Researcher: The target is the plasmid stabilization system protein from Desulforamulus ruminis.

Target sequence: MDENEKHYRVVISQHANGRMWKHFYFLARVSEKAAEQMLNTMLKDIRSLETLPMRNPFYESSYLPENKYRYLLSAQRYRIVYFIEKAESTVYVEDIEDCRQSY

Starting minibinder: MFGLSDYSEEELERLVRDAIEVFRFIAAGGDSEAMRRLLESFPDISLEQIAYAQESEVISDEMKALAKAILRRR

Predicted starting complex, target first:
Amino acid sequence: MDENEKHYRVVISQHANGRMWKHFYFLARVSEKAAEQMLNTMLKDIRSLETLPMRNPFYESSYLPENKYRYLLSAQRYRIVYFIEKAESTVYVEDIEDCRQSY
Amino acid sequence: MFGLSDYSEEELERLVRDAIEVFRFIAAGGDSEAMRRLLESFPDISLEQIAYAQESEVISDEMKALAKAILRRR
Repeated sequence: MDENEKHYRVVISQHANGRMWKHFYFLARVSEKAAEQMLNTMLKDIRSLETLPMRNPFYESSYLPENKYRYLLSAQRYRIVYFIEKAESTVYVEDIEDCRQSY
Repeated sequence: MFGLSDYSEEELERLVRDAIEVFRFIAAGGDSEAMRRLLESFPDISLEQIAYAQESEVISDEMKALAKAILRRR
């Protein structure tokens, strides 16, 4: 996190946070243990964006700008959608999708 | 905005446990007094996640408002 390796601050938008709760509650209705494990995994995956956030592929969509948003797969089911604001050394997580609904 | 990098690993672990307690509260249909007791027991990280859960239909407007009120008081 010093001069030898750039670290980014990771921030979760209000929208992505709401989607995270929605996904959590949907799973918790089936299994509290599974929901707990999912949220633990997801938070760790999101925190991993503190380093080398450009390593992940661009997120392609019909409604967002090209070559700006990227995504990270989490818990083998969710897509964490984010972008990098280099001027602020900050990663903004803007959405968390359920991949099973997308395809 | 929820600044995930502002919290320690231990605080994130507490957030996950508190999320289960929120789920249980909602599932039990708890009243306003139970809601207050629950949220008053939460650390800032858990209150922030609740307060900024915009667009989440699962977290009631009352719960979000209470979380924000507690945070302002701290």

Modeller: All structures and effects of sequence changes here come from computational prediction, not measurement.

Researcher: The first variant makes Leu12Asp and Glu55Gln in the binder. Leu12 rests against target Arg47, and Glu55 hydrogen-bonds to target His15. What is the expected effect on binding?

Modeller: It is expected to diminish greatly, so the starting design stays as the template, our best so far. Asp12 meets target Leu43 and forms a salt bridge with Arg47, but Gln55 has no steady partner. Either substitution could be responsible.

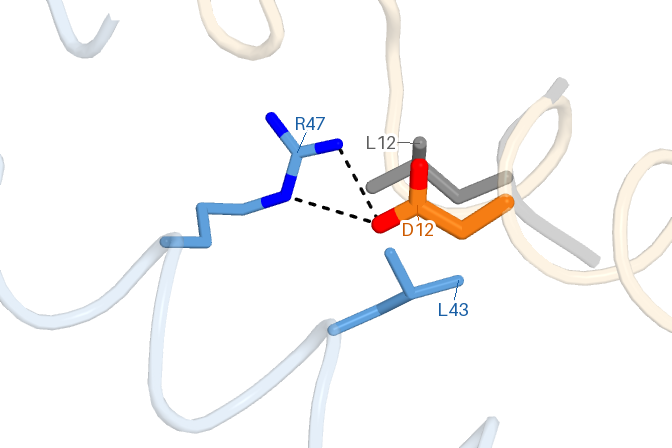
Leu12Asp beside target Leu43 and Arg47, with the old side chain gray, the new one orange and target residues blue. Throughout, dashed lines are the polar contacts of just the one model drawn; a bond that most other predictions lack is treated as absent in the text.

Researcher: Binder Phe2 lies against target Ile12, and their backbones hydrogen-bond. Would Phe2Met make a stronger or weaker candidate?

Modeller: Neither; it is predicted to be equivalent, and the template stays. Met2 keeps both interactions, suggesting that another large hydrophobic side chain can serve here.

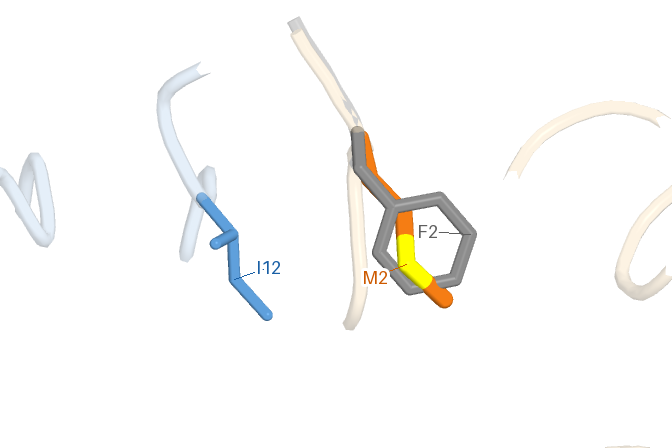
Phe2Met beside target Ile12.

Researcher: Binder Ile20, in the first helix, touches target Phe24, Glu32 and Glu36. Is Ile20Met going to bind worse?

Modeller: No, about equally in the prediction. Methionine reaches the same residues, which probably explains the tie.

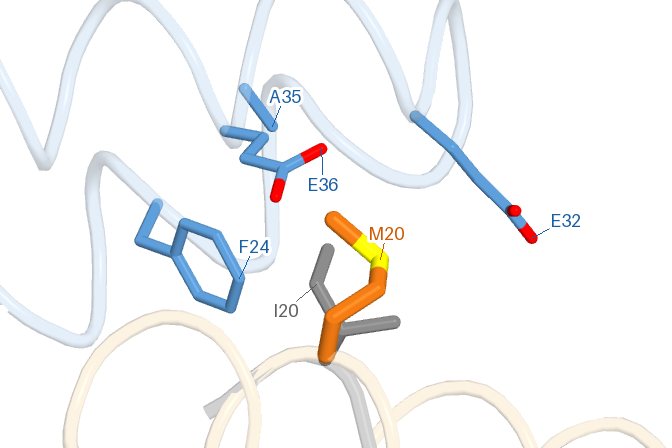
Ile20Met among target Phe24, Glu32, Ala35 and Glu36.

Researcher: Does the binder do better with Ile20Leu at that same patch?

Modeller: No, predicted binding is about the same, so Ile20 stays. Leucine retains target Phe24 and Glu32, and the lost contact with Glu36 appears dispensable.

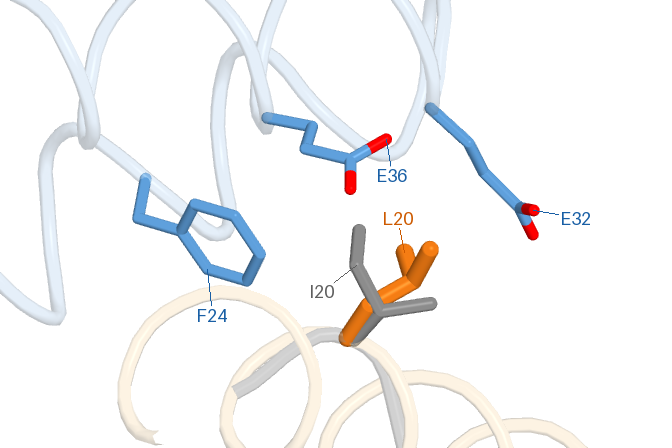
Ile20Leu with target Phe24, Glu32 and Glu36.

Researcher: Binder Leu4 nestles among target Val10, Ile12, Ile46 and Arg47, while binder Ala19 faces target Trp21 and Phe24. How should Leu4Val with Ala19Ser rank against the template?

Modeller: Above it in predicted binding, and this becomes the template. Val4 keeps a backbone hydrogen bond to target Val10 and still touches Ile12 and Arg47; Ser19 keeps both aromatic neighbours. The contacts do not explain the gain or single out either substitution.

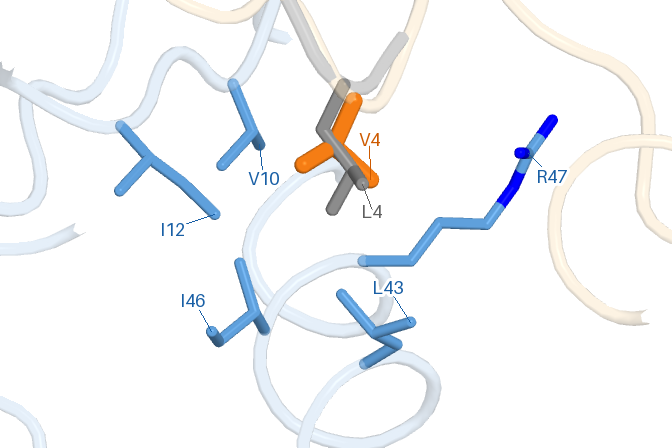
Leu4Val among target Val10, Ile12, Leu43, Ile46 and Arg47.

Researcher: Binder Arg17 grazes target Glu36, and binder Gln54, in a loop, leans on target Gln14. What should Arg17Met with Gln54Leu do to binding?

Modeller: It is expected to fall sharply. Neither new residue finds a steady partner, and binder Gln49 loses its backbone hydrogen bond to target Asn17. Further losses along the binder's first helix suggest a shift in how it sits.

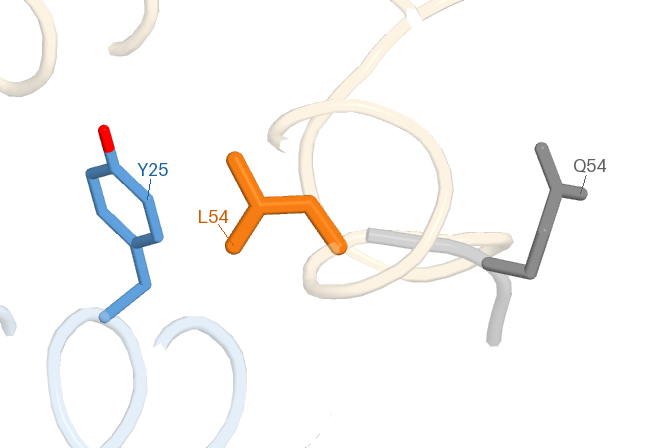
Gln54Leu with target Tyr25, the old binder superimposed on the new pose.

Researcher: Binder Val4 touches target Ile12 and Arg47, and binder Val22 touches target Trp21. Is Val4Tyr with Val22Ala a stronger or weaker candidate?

Modeller: Much weaker, by prediction. Tyr4 reaches target Ile12, Leu43 and Ile46, but nearby binder Ser5 and Asp6 lose bonds to target Val10 and Arg9, and Ala22 leaves Trp21. The bulky ring may disturb the loop, though the shortened helix residue could also matter.

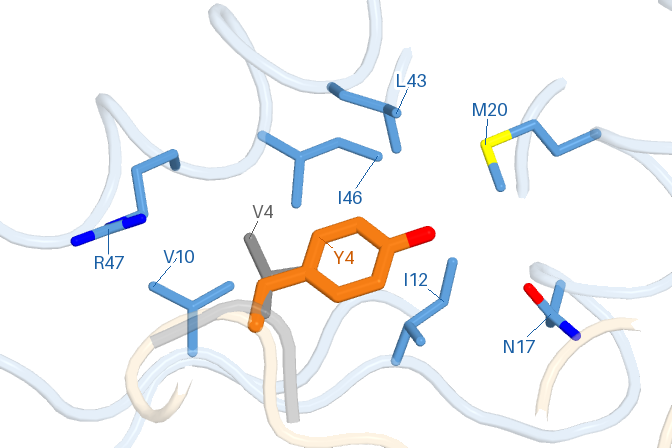
Val4Tyr with target residues including Val10, Ile12, Leu43 and Ile46.

Researcher: Binder Ala53 skims target Gln14, Asn17, Gly18 and Trp21, and its neighbour Gln54 contacts that same Gln14. Is Ala53Phe with Gln54Ser going to bind worse?

Modeller: Yes, far worse as modelled. Phe53 settles against target Tyr25, Ser54 has no stable contact, and binder Gln49 loses its backbone bond to target Asn17. Perhaps the ring cannot fit where alanine sits, but its effect is not isolated.

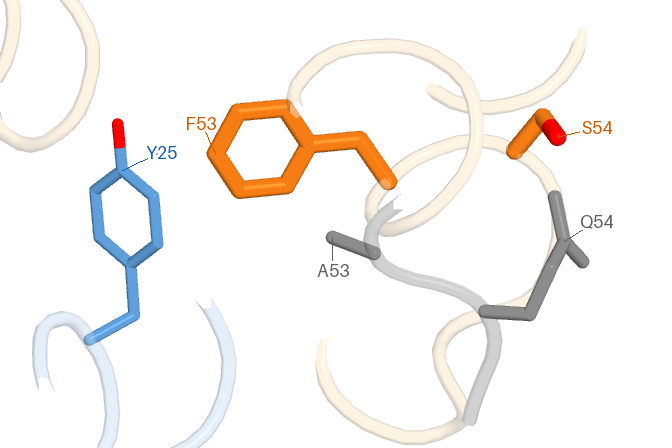
Ala53Phe and Gln54Ser with target Tyr25, the old binder superimposed on the new pose.

Researcher: Back at binder Phe2, against target Ile12, does Phe2Glu improve binding?

Modeller: No, it is predicted to be far worse. Glu2 only brushes target Val10, Val11 and Ile12, and the backbone bond is gone. A charged carboxylate probably suits this hydrophobic surface poorly.

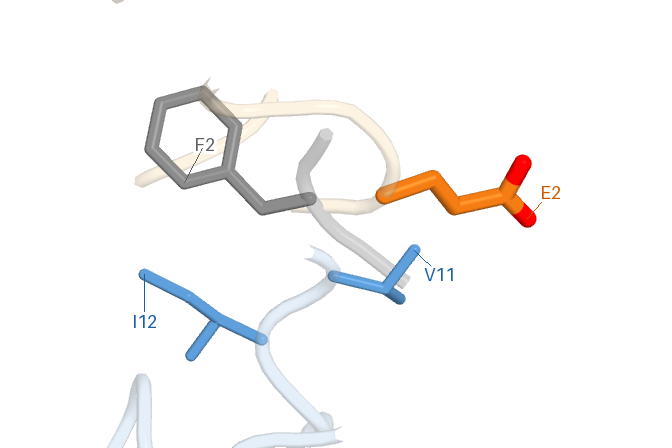
Phe2Glu beside target Val11 and Ile12.

Researcher: Binder Ser8 scarcely reaches target Arg47, and binder Tyr52 makes a backbone hydrogen bond to target Asn17. Where does Ser8Ala with Tyr52Asn rank?

Modeller: Level with the template in predicted binding, so neither is kept. Ala8 remains peripheral, while Asn52 retains the bond and adds contact with target Gln14. Neither original side chain seems essential.

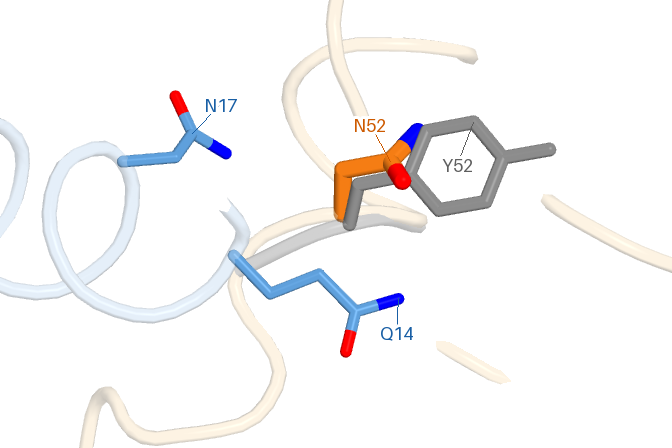
Tyr52Asn with target Gln14 and Asn17.

Researcher: Binder Leu12 meets target Arg47, and binder Ile59 meets target Trp21. What is the expected effect of Leu12Arg with Ile59Leu?

Modeller: Essentially none is expected, and the template stands. Both contacts persist, although Arg12 brings a like charge near Arg47. Its long aliphatic stem may stand in for leucine.

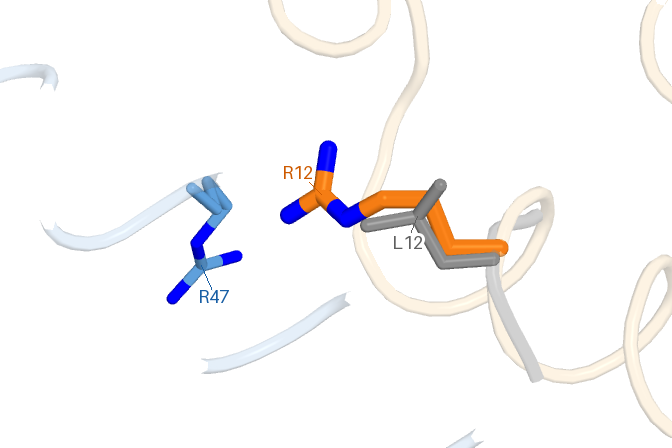
Leu12Arg beside target Arg47.

Researcher: Binder Gly3 makes only glancing contact with target strand residues Arg9, Val10 and Val11. Would Gly3Asn be stronger or weaker?

Modeller: Stronger, the prediction suggests, and it becomes the template. Asn3 rests on target Val11, binder Phe2 gains target Met20, and binder Gln49 gains a hydrogen bond to target Asn17, although binder Asp6 loses its salt bridge. Replacing flexible glycine may steady the loop.

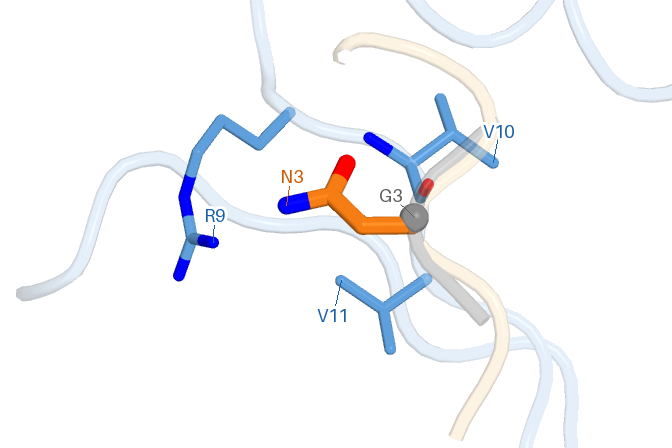
Gly3Asn along target Arg9, Val10 and Val11.

Researcher: Binder Phe2 now sits among target Ile12, Asn17 and Met20, while binder Arg17 still grazes target Glu36. Will Phe2Tyr with Arg17Tyr bind worse?

Modeller: Yes, the computed drop is large. Tyr2 hydrogen-bonds to target Asn17 but loses Met20, and binder Tyr17 has no steady partner. The hydroxyl may draw the ring at position 2 from its hydrophobic seat, though either substitution could contribute.

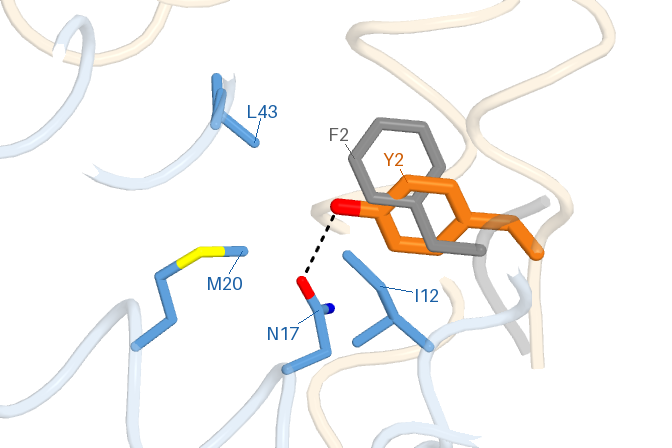
Phe2Tyr among target Ile12, Asn17, Met20 and Leu43.

Researcher: With Phe2 in that same seat and binder Asn3 on target Val11, does Phe2Thr with Asn3Leu bind better?

Modeller: No, far worse in the prediction. Leu3 contacts target Arg9 and Val11, but Thr2 keeps only the backbone bond. Losing the ring's packing is a plausible cause, though leucine's part is unresolved.

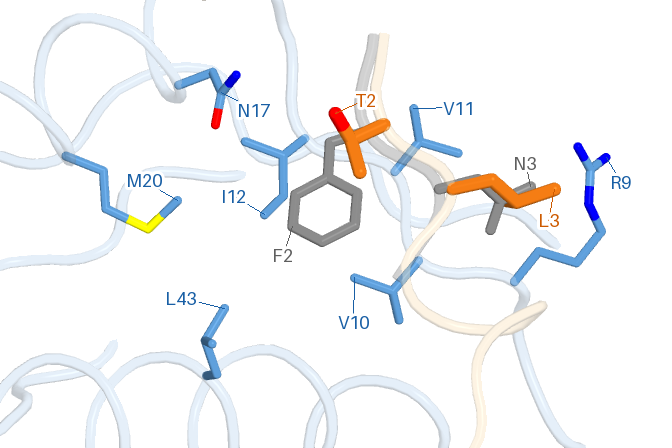
Phe2Thr and Asn3Leu with target residues including Arg9, Val11, Ile12 and Met20.

Researcher: How does Phe2Glu rank against this template, where the ring touches target Asn17 and Met20 as well as Ile12?

Modeller: Far below it in predicted binding. This time the backbone bond survives, but the side-chain packing disappears, and binder Met1 and Asn3 let go of target Val11. The backbone bond alone appears insufficient.

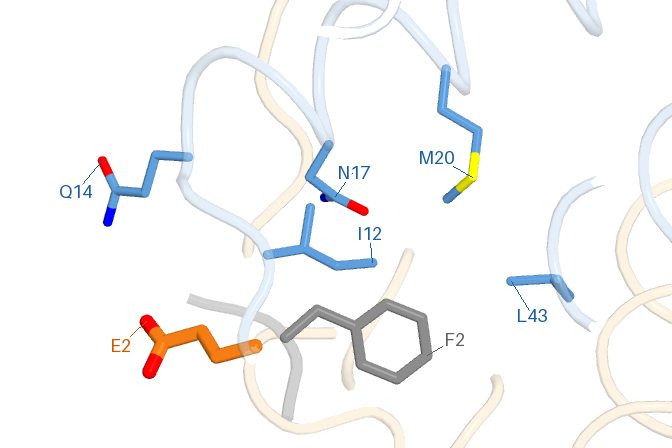
Phe2Glu among target Ile12, Gln14, Asn17, Met20 and Leu43.

Researcher: Binder Asn3 contacts target Val11, and binder Leu12 now only brushes target Leu43 and Arg47. What should Asn3Trp with Leu12Glu do?

Modeller: Binding is expected to weaken greatly. Trp3 spreads over target Arg9, Val11 and Thr90, and Glu12 forms a salt bridge with Arg47, yet binder Phe2 loses target Met20. Tryptophan may unseat its neighbour, or stripping water from the acid may cost more than the bridge repays.

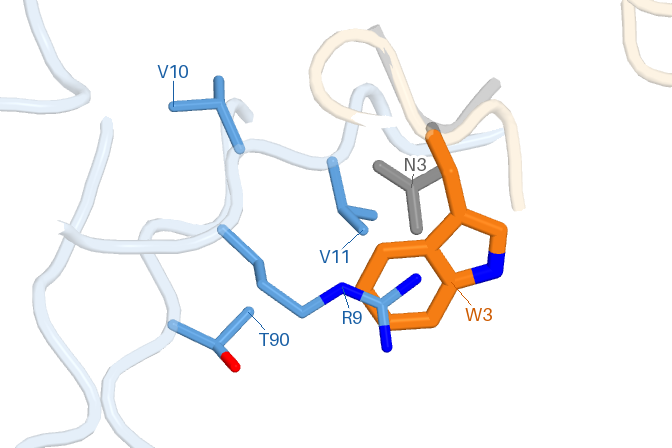
Asn3Trp with target Arg9, Val10, Val11 and Thr90.

Researcher: Would Phe2Val, replacing the ring against target Ile12, Asn17 and Met20, be a stronger or weaker candidate?

Modeller: Weaker, as modelled. Val2 holds the backbone bond but loses the side-chain contacts. Valine is hydrophobic, but probably too short to fill the space that phenylalanine or methionine occupies.

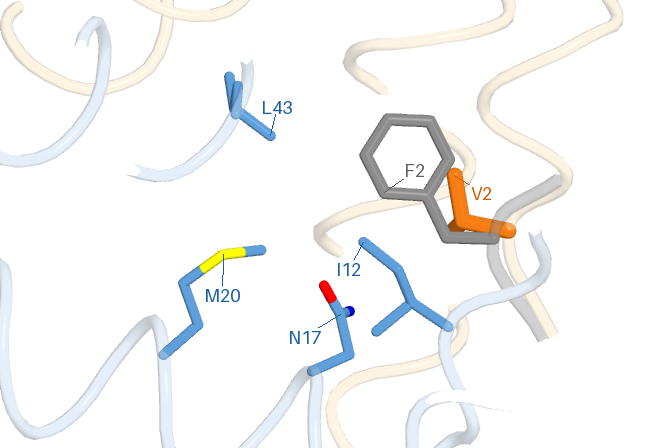
Phe2Val among target Ile12, Asn17, Met20 and Leu43.

Researcher: Binder Gln54 lies against target Gln14. Is Gln54Thr going to bind worse?

Modeller: No, about equally by prediction, so Gln54 stays. Thr54 hydrogen-bonds to Gln14, apparently a fair exchange for the packing.

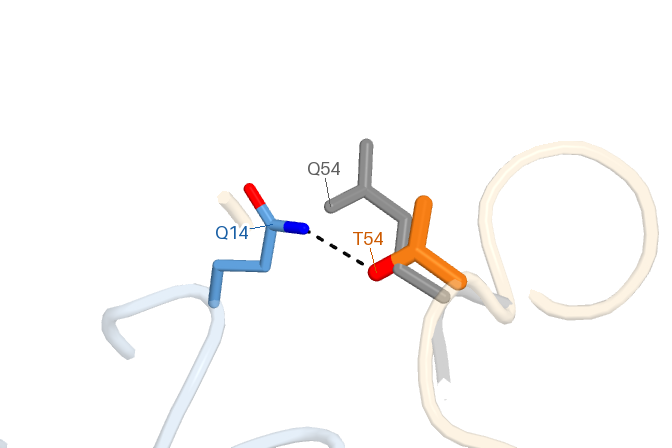
Gln54Thr beside target Gln14.

Researcher: Binder Asn3 rests on target Val11, and binder Val22 now just skims target Tyr25. Does Asn3Ala with Val22Glu bind better?

Modeller: No, predicted binding is about the same. Ala3 hardly touches the target strand, Glu22 hydrogen-bonds to Tyr25, and binder Asp6 regains its salt bridge with target Arg9. Gains may offset losses, or alanine may steady the loop much as asparagine does.

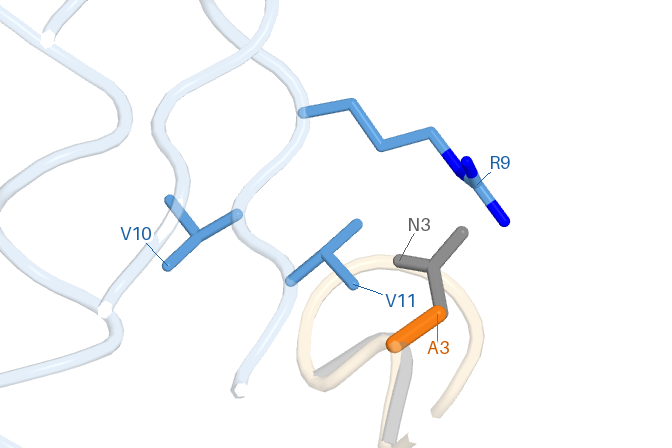
Asn3Ala along target Arg9, Val10 and Val11.

Researcher: Which design is best overall?

Modeller: The template carrying Gly3Asn, Leu4Val and Ala19Ser. It is predicted to bind far better than the start, with a confidently modelled interface.

Final sequence: MFNVSDYSEEELERLVRDSIEVFRFIAAGGDSEAMRRLLESFPDISLEQIAYAQESEVISDEMKALAKAILRRR

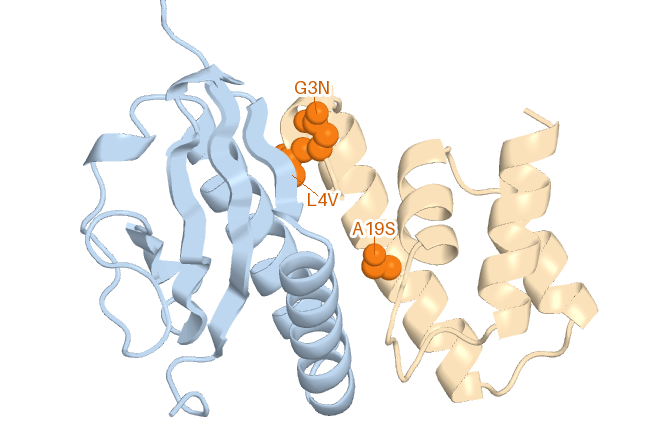
The whole final complex, with the target pale blue, the binder pale orange and side chains that differ from the start as orange spheres.

Researcher: What does this target want from a binder?

Modeller: The predictions favor an N-terminal segment running along the target's strand, with backbone hydrogen bonds from binder positions 2 and 4 to target Ile12 and Val10. Position 2 gives the clearest lesson: it needs a large hydrophobic side chain, with methionine matching phenylalanine in the starting design. Asparagine beats glycine at position 3, and valine at 4 is favored together with serine at 19.

The binder's first helix supplies a second surface: Val16 against target Leu39, a small residue at 19 against target Trp21 and Phe24, isoleucine, leucine or methionine at 20, and Phe23 against target Tyr25. Polar links join binder Arg24 to target Glu32 and binder Gln49 to target Asn17 and Trp21. Binder positions 16, 23, 24 and 49 are never varied, so their roles rest on modelled contacts alone.

Above all, the predictions favor avoiding short or acidic side chains at position 2. Bulky aromatics at 3, 4 or 53, acids at 12, and replacements at 17 or ones that detach position 54 from target Gln14 also look risky, although that evidence comes only from paired substitutions.